The target is a YlbF family regulator from an Oscillospiraceae bacterium.

Target sequence: MDIIELSRELGRKIQQEESYVALQEANKAVEADEALQALIGEFNLHKLQLNEKLTAAERDEEAIKELNTKMRTLYADIMANDSMIKLNEAKNTFDGIMQRVFAIVSNSANGEDPNTTDYHACTGSCSTCGGCH

Starting minibinder: QSLEEYLEPLKEVLKKAKSLEFMREIFESFVIVRHFDLDENGESSEEEKEEIEEMMEEVLEEAEEEFEERQSQ

Co-folded model of the target and the binder:
Amino acid sequence: MDIIELSRELGRKIQQEESYVALQEANKAVEADEALQALIGEFNLHKLQLNEKLTAAERDEEAIKELNTKMRTLYADIMANDSMIKLNEAKNTFDGIMQRVFAIVSNSANGEDPNTTDYHACTGSCSTCGGCH
Amino acid sequence: QSLEEYLEPLKEVLKKAKSLEFMREIFESFVIVRHFDLDENGESSEEEKEEIEEMMEEVLEEAEEEFEERQSQ
């Protein structure tokens, strides 16, 4: 099996991950959650209103503050929605797996040992951590 | 929406602000809108949100310094 066929096998395995399946189901749940979609729609409406106020010849700072307060409340309600919580959990898990997959591939291409290399969290310069950031 | 496309509108609004309180108010709202957009697009990790917020904080700090310079003249 050549490297391209191995990459296709990796792609098939990625789609079999429990976190990938959970992410697909969570996306469907978000799209089907009418209460959540209404909150998102309202947030987007206020976002457009904010842009209008910010570009107006005279800026109404009190109207902008009121819009900001509404948007903060909406965002909190959106993030507290159960469908949204499940989506974020699935995405964080799947992203973590993919971060490791990409790190192993990238580090190996840079000469590290594929049997031992893995993702490393870096707090600074990439010169001290191969394959992170 | 690219980070540069988001940072430039933030810079413009902060430059015209009449008070430090208004600057900080708008900063928080821009952070929330950016996080919302990333969440909606499925592009956000906690690391990406932290990096974006750090860059926006740098923009805020620069704007606050410029505001204070204008007040001292």

All structures and outcomes here are computed, so each verdict comes from a prediction rather than an experiment.

With S29->P and E43->V applied to the starting binder, predicted binding is reduced. In the binder's second helix, S29 originally rests against the target's N68, while loop residue E43 has no steady partner. The mutant cannot be placed reliably on the target, perhaps because proline disrupts the helix.

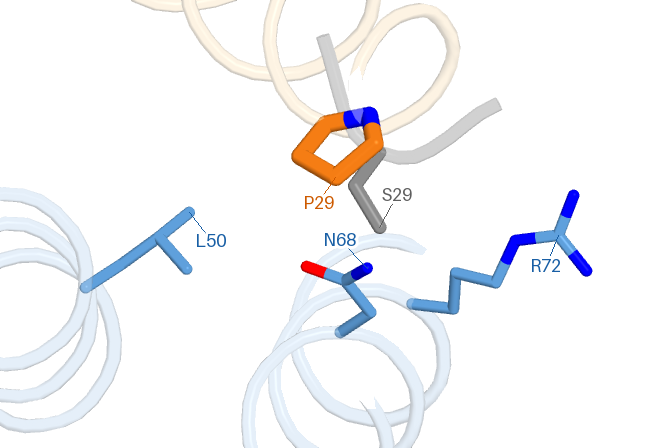
S29->P beside the target's L50, N68 and R72, with the old side chain gray, the new one orange and target residues blue. Dashes in these pictures mark polar contacts in a single prediction; the discussion ignores those that don't recur across predictions.

With S29->Q and I32->Q, the binder is predicted to rank far below the current lead, still the starting design. Its I32, also in helix 2, normally nestles against the target's F43, R72 and Y75. Two long polar side chains may fit this face poorly, though the mutant has no trustworthy pose to inspect.

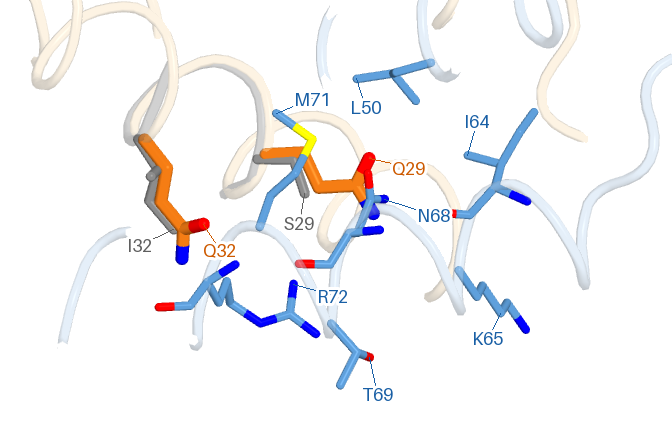
S29->Q and I32->Q laid onto the earlier pose, near the target's L50, N68, M71 and R72.

The next mutation is S44->E, and modelled affinity holds steady. This binder loop position only grazes the target's D95 as serine and finds no lasting partner as glutamate. The starting design stays.

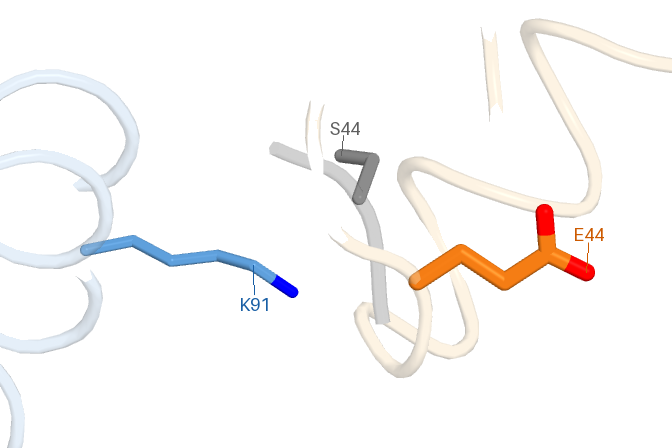
S44->E with the target's K91.

As for F22->E and S29->A, predicted binding improves greatly, and this mutant becomes the current lead. In helix 2, F22 lay against the target's E61, I64 and K65. Glutamate instead forms a salt bridge with the target's R59, despite the like charge of E61 nearby. A29 packs against the target's L50 and makes a backbone hydrogen bond with N68.

Elsewhere, binder I26 and I32 gain contacts with the target's L54 and M71, respectively, and the target's R72 trades a salt bridge with binder E25 for a backbone hydrogen bond with E28. Small, helix-friendly alanine may let the helix settle closer, but either mutation could drive the gain.

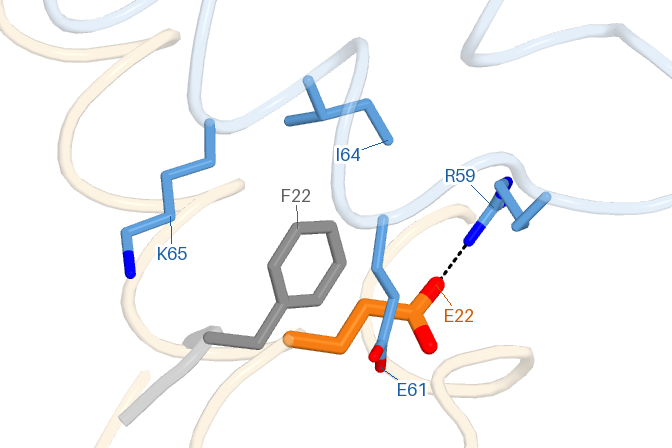
F22->E among the target's R59, E61, I64 and K65.

With K16->R and V33->A applied, binding is expected to weaken, so neither is kept. In helix 1, R16 gains a hydrogen bond to the backbone of the target's L54 but brings positive charge against R59, which lysine only brushed. In helix 2, alanine gives up valine's packing against the target's K47 and M71. Charge repulsion, lost packing or both could be responsible.

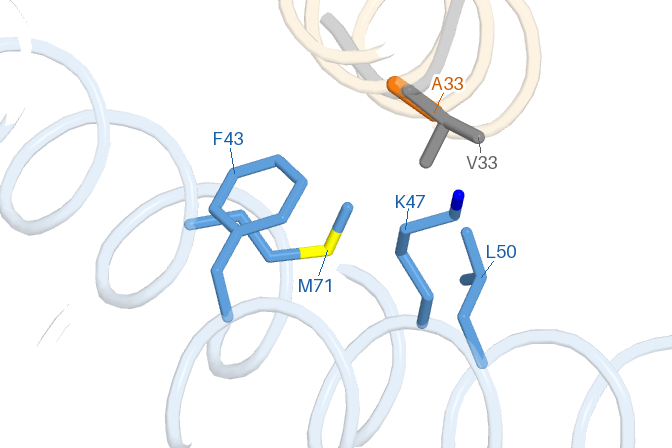
V33->A facing the target's F43, K47, L50 and M71.

With F30->M and D39->Q, both in helix 2, the binder is predicted to rank above the current lead and replaces it. M30 keeps phenylalanine's contact with the target's L54. Q39 gives up aspartate's hydrogen bond to the target's Y75, keeps M79, and adds packing against M84 and a hydrogen bond to N88. A longer, neutral side chain plausibly suits those greasy methionines better.

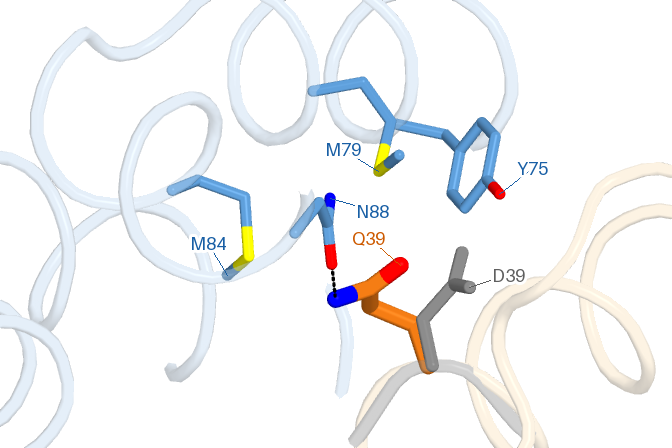
D39->Q near the target's Y75, M79, M84 and N88.

The binder next takes E28->D and F36->S, and its computed affinity falls sharply. F36 projects from helix 2 into a largely hydrophobic patch formed by the target's I40, F43, N44, Y75 and I78. Serine reaches only F43. D28 swaps a backbone hydrogen bond with the target's R72 for a salt bridge, so the missing ring seems the likelier cause. Both mutations are dropped.

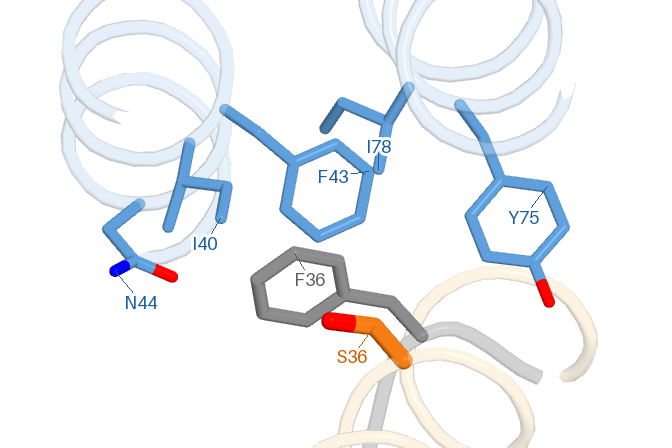
F36->S among the target's I40, F43, N44, Y75 and I78.

In the case of A29->E and K49->R, predicted binding suffers badly and the current lead stands. E29 still meets the target's L50 and N68, but binder M30 loses the target's L54, and binder I32 loses M71. This suggests that a larger, charged residue unsettles its neighbors. In helix 3, R49 also forfeits lysine's hydrogen bond to the target's Y75.

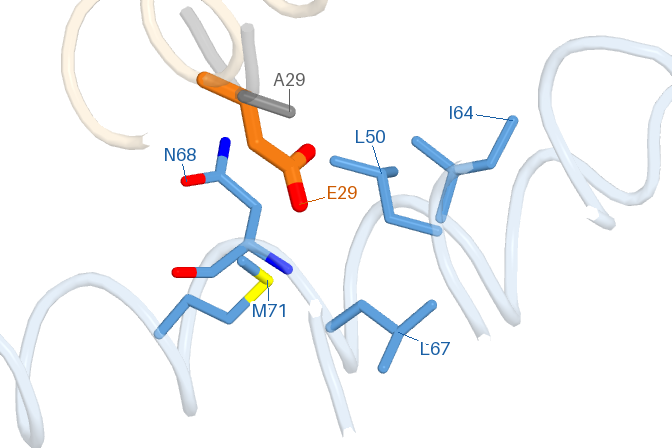
A29->E beside the target's L50, I64, L67, N68 and M71.

With A29->Y and F36->S applied, modelled binding is greatly reduced, and neither is kept. No dependable pose emerges. Tyrosine may be too bulky for alanine's place by the target's L50 and N68, while serine removes the binder's broad aromatic contact at 36.

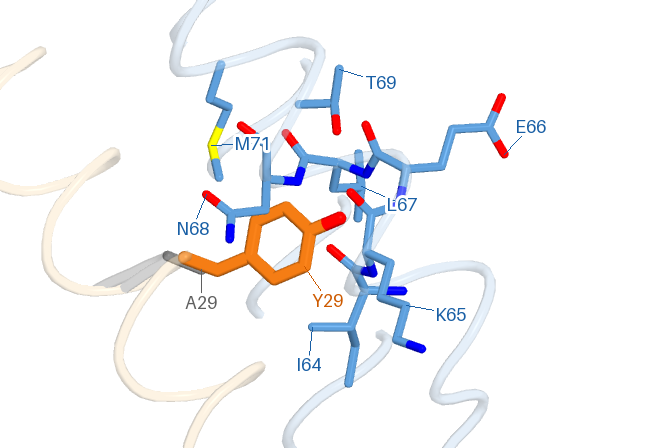
A29->Y laid onto the earlier pose, near the target's I64, K65, N68 and M71.

With K16->E and E25->W, the binder is expected to rank alongside the current lead, which stays. E16 gains a salt bridge to the target's R59. In helix 2, W25 lies against the target's K65 and N68 but lacks glutamate's hydrogen bond to N68. The changes may cancel, or each may matter little.

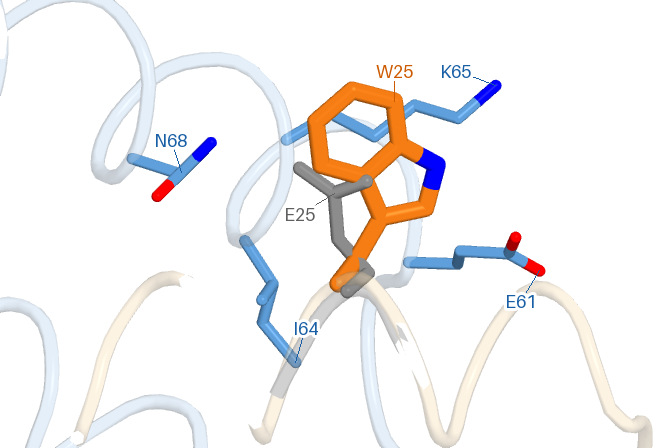
E25->W near the target's E61, I64, K65 and N68.

E25->D and I32->T modify the binder next, and its predicted affinity rises, making this the current lead. D25 keeps the contact with the target's K65 and the hydrogen bond to N68. T32 holds on to the target's F43, R72 and Y75 while releasing M71. New hydrogen bonds link binder S19 to the target's E61, and binder E28 and A29 to the target's N68. The smaller side chains may let the helix reseat, with threonine preserving the branched shape that glutamine lacked at 32.

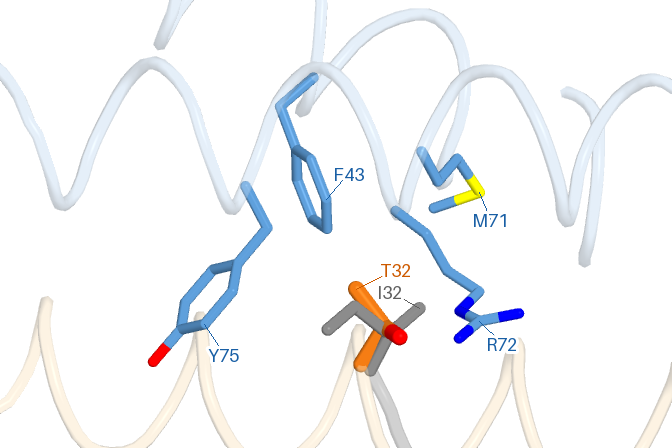
I32->T against the target's F43, M71, R72 and Y75.

As for K18->Q and E21->G, computed binding is essentially unaffected, and neither is carried forward. Binder loop position 18 only skims the target's R59 either way. Glycine removes a salt bridge between helix 2 and the target's K65, which suggests that this pairing is dispensable.

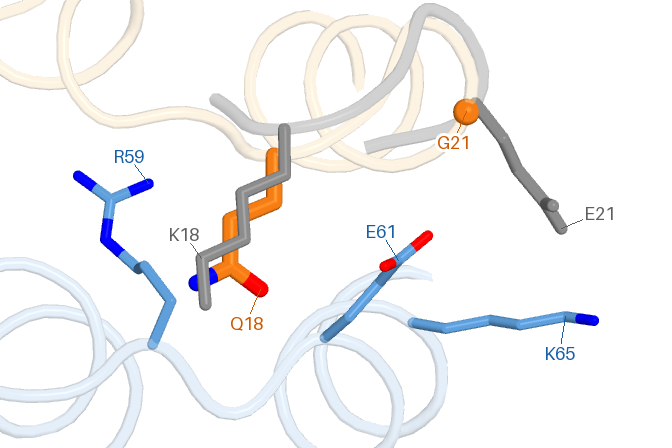
E21->G and K18->Q near the target's R59, E61 and K65.

With P9->Q applied, predicted binding is enhanced, and the mutant becomes the current lead. P9 has no steady target contact, and Q9 merely brushes the target's N51, so contacts explain little. Removing a proline may make the binder's first helix more regular.

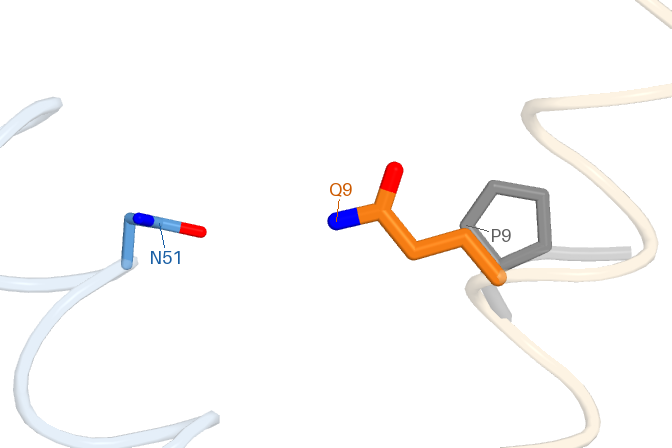
P9->Q beside the target's N51.

With K18->E, the binder is predicted to rank level with the current lead, so lysine stays. The loop glutamate sits near the target's E61, which lysine scarcely touched. Any repulsion at this fringe apparently costs little.

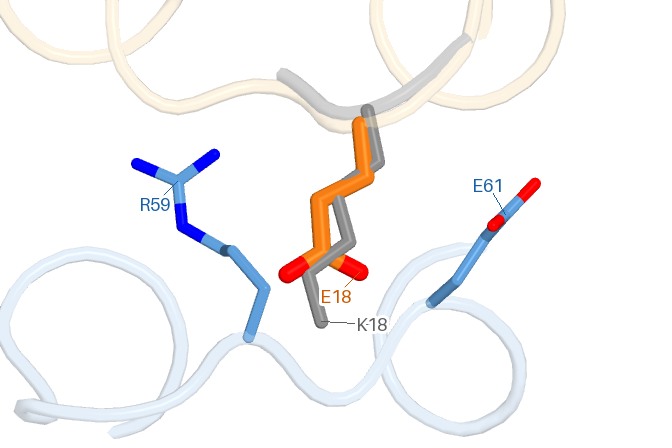
K18->E with the target's R59 and E61.

The binder then takes E22->K and E28->Y, and its modelled affinity falls. K22 still touches the target's E61 but loses the salt bridge to R59. Y28 only grazes the target's N68 and R72, where glutamate made a hydrogen bond and packed, respectively. Binder S19 and D25 lose their hydrogen bonds too, so a frayed polar network is a plausible cause. Neither mutation is kept.

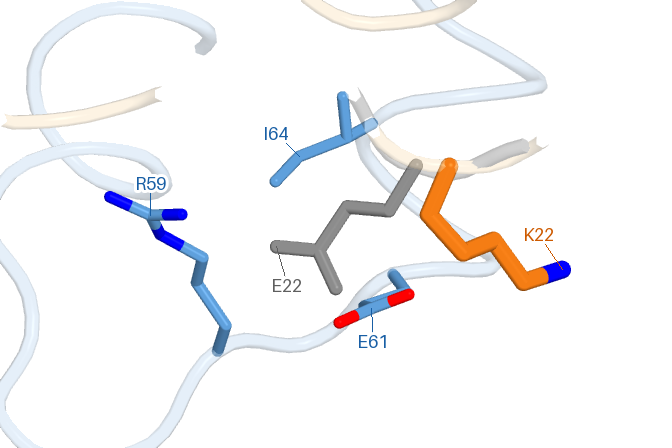
E22->K near the target's R59, E61 and I64.

In the case of D37->W and E43->I, predicted binding suffers heavily, and both are dropped. In helix 2, D37 forms a salt bridge with the target's K47, while binder E43 hardly reaches the target's K91. Replacing that bridge with a bulky ring is the likelier problem, although the mutant's pose is too uncertain to tell.

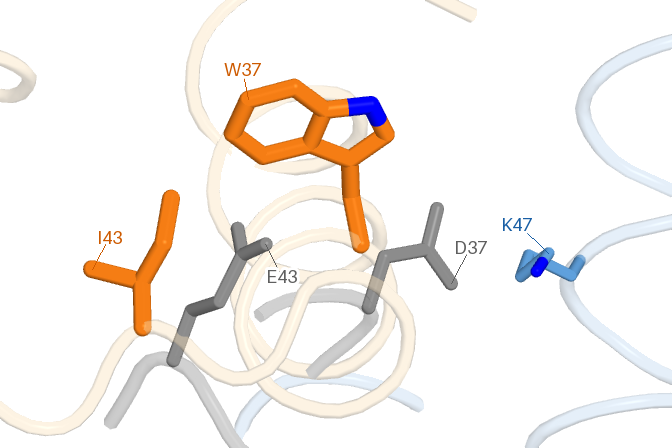
D37->W and E43->I laid onto the earlier pose, with the target's K47.

The best design overall carries P9->Q, F22->E, E25->D, S29->A, F30->M, I32->T and D39->Q. It has a confidently modelled interface and is predicted to bind far better than the start.

Final sequence: QSLEEYLEQLKEVLKKAKSLEEMRDIFEAMVTVRHFDLQENGESSEEEKEEIEEMMEEVLEEAEEEFEERQSQ

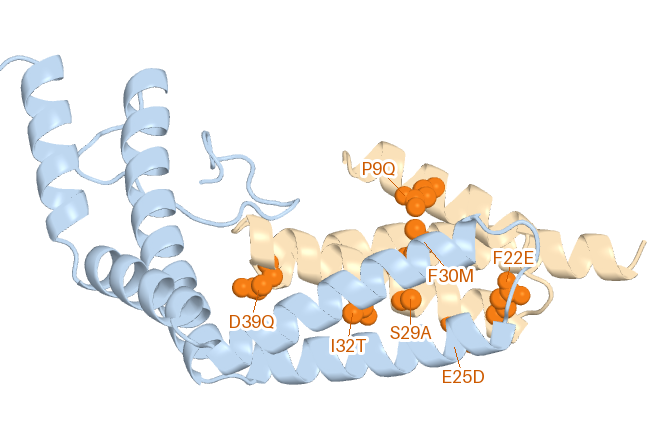
The final complex, with the target pale blue, the binder pale orange and side chains that differ from the start as orange spheres.

For this target, the predictions favor a binder whose second helix carries a hydrophobic strip with polar partners alongside. They favor a large aromatic at binder position 36 for the target's patch around F43 and Y75, a small alanine at 29 against L50 and N68, and compact branched residues at 32 and 33. Nonpolar side chains at 26 and 30 cover the target's L54.

Around that strip, the favored binder has acids at 22 and 37 for the target's R59 and K47, hydrogen-bonding residues at 25 and 28 for its N68, and glutamine at 39 for its M79, M84 and N88. In helix 1, glutamine is preferred to proline at 9.

Most mutations come in pairs, so individual roles remain inferences. With that caution, the predictions argue against proline or bulk at binder position 29, shrinking 33 or 36, reversing the charge at 22, and putting large aromatics at 28 or 37.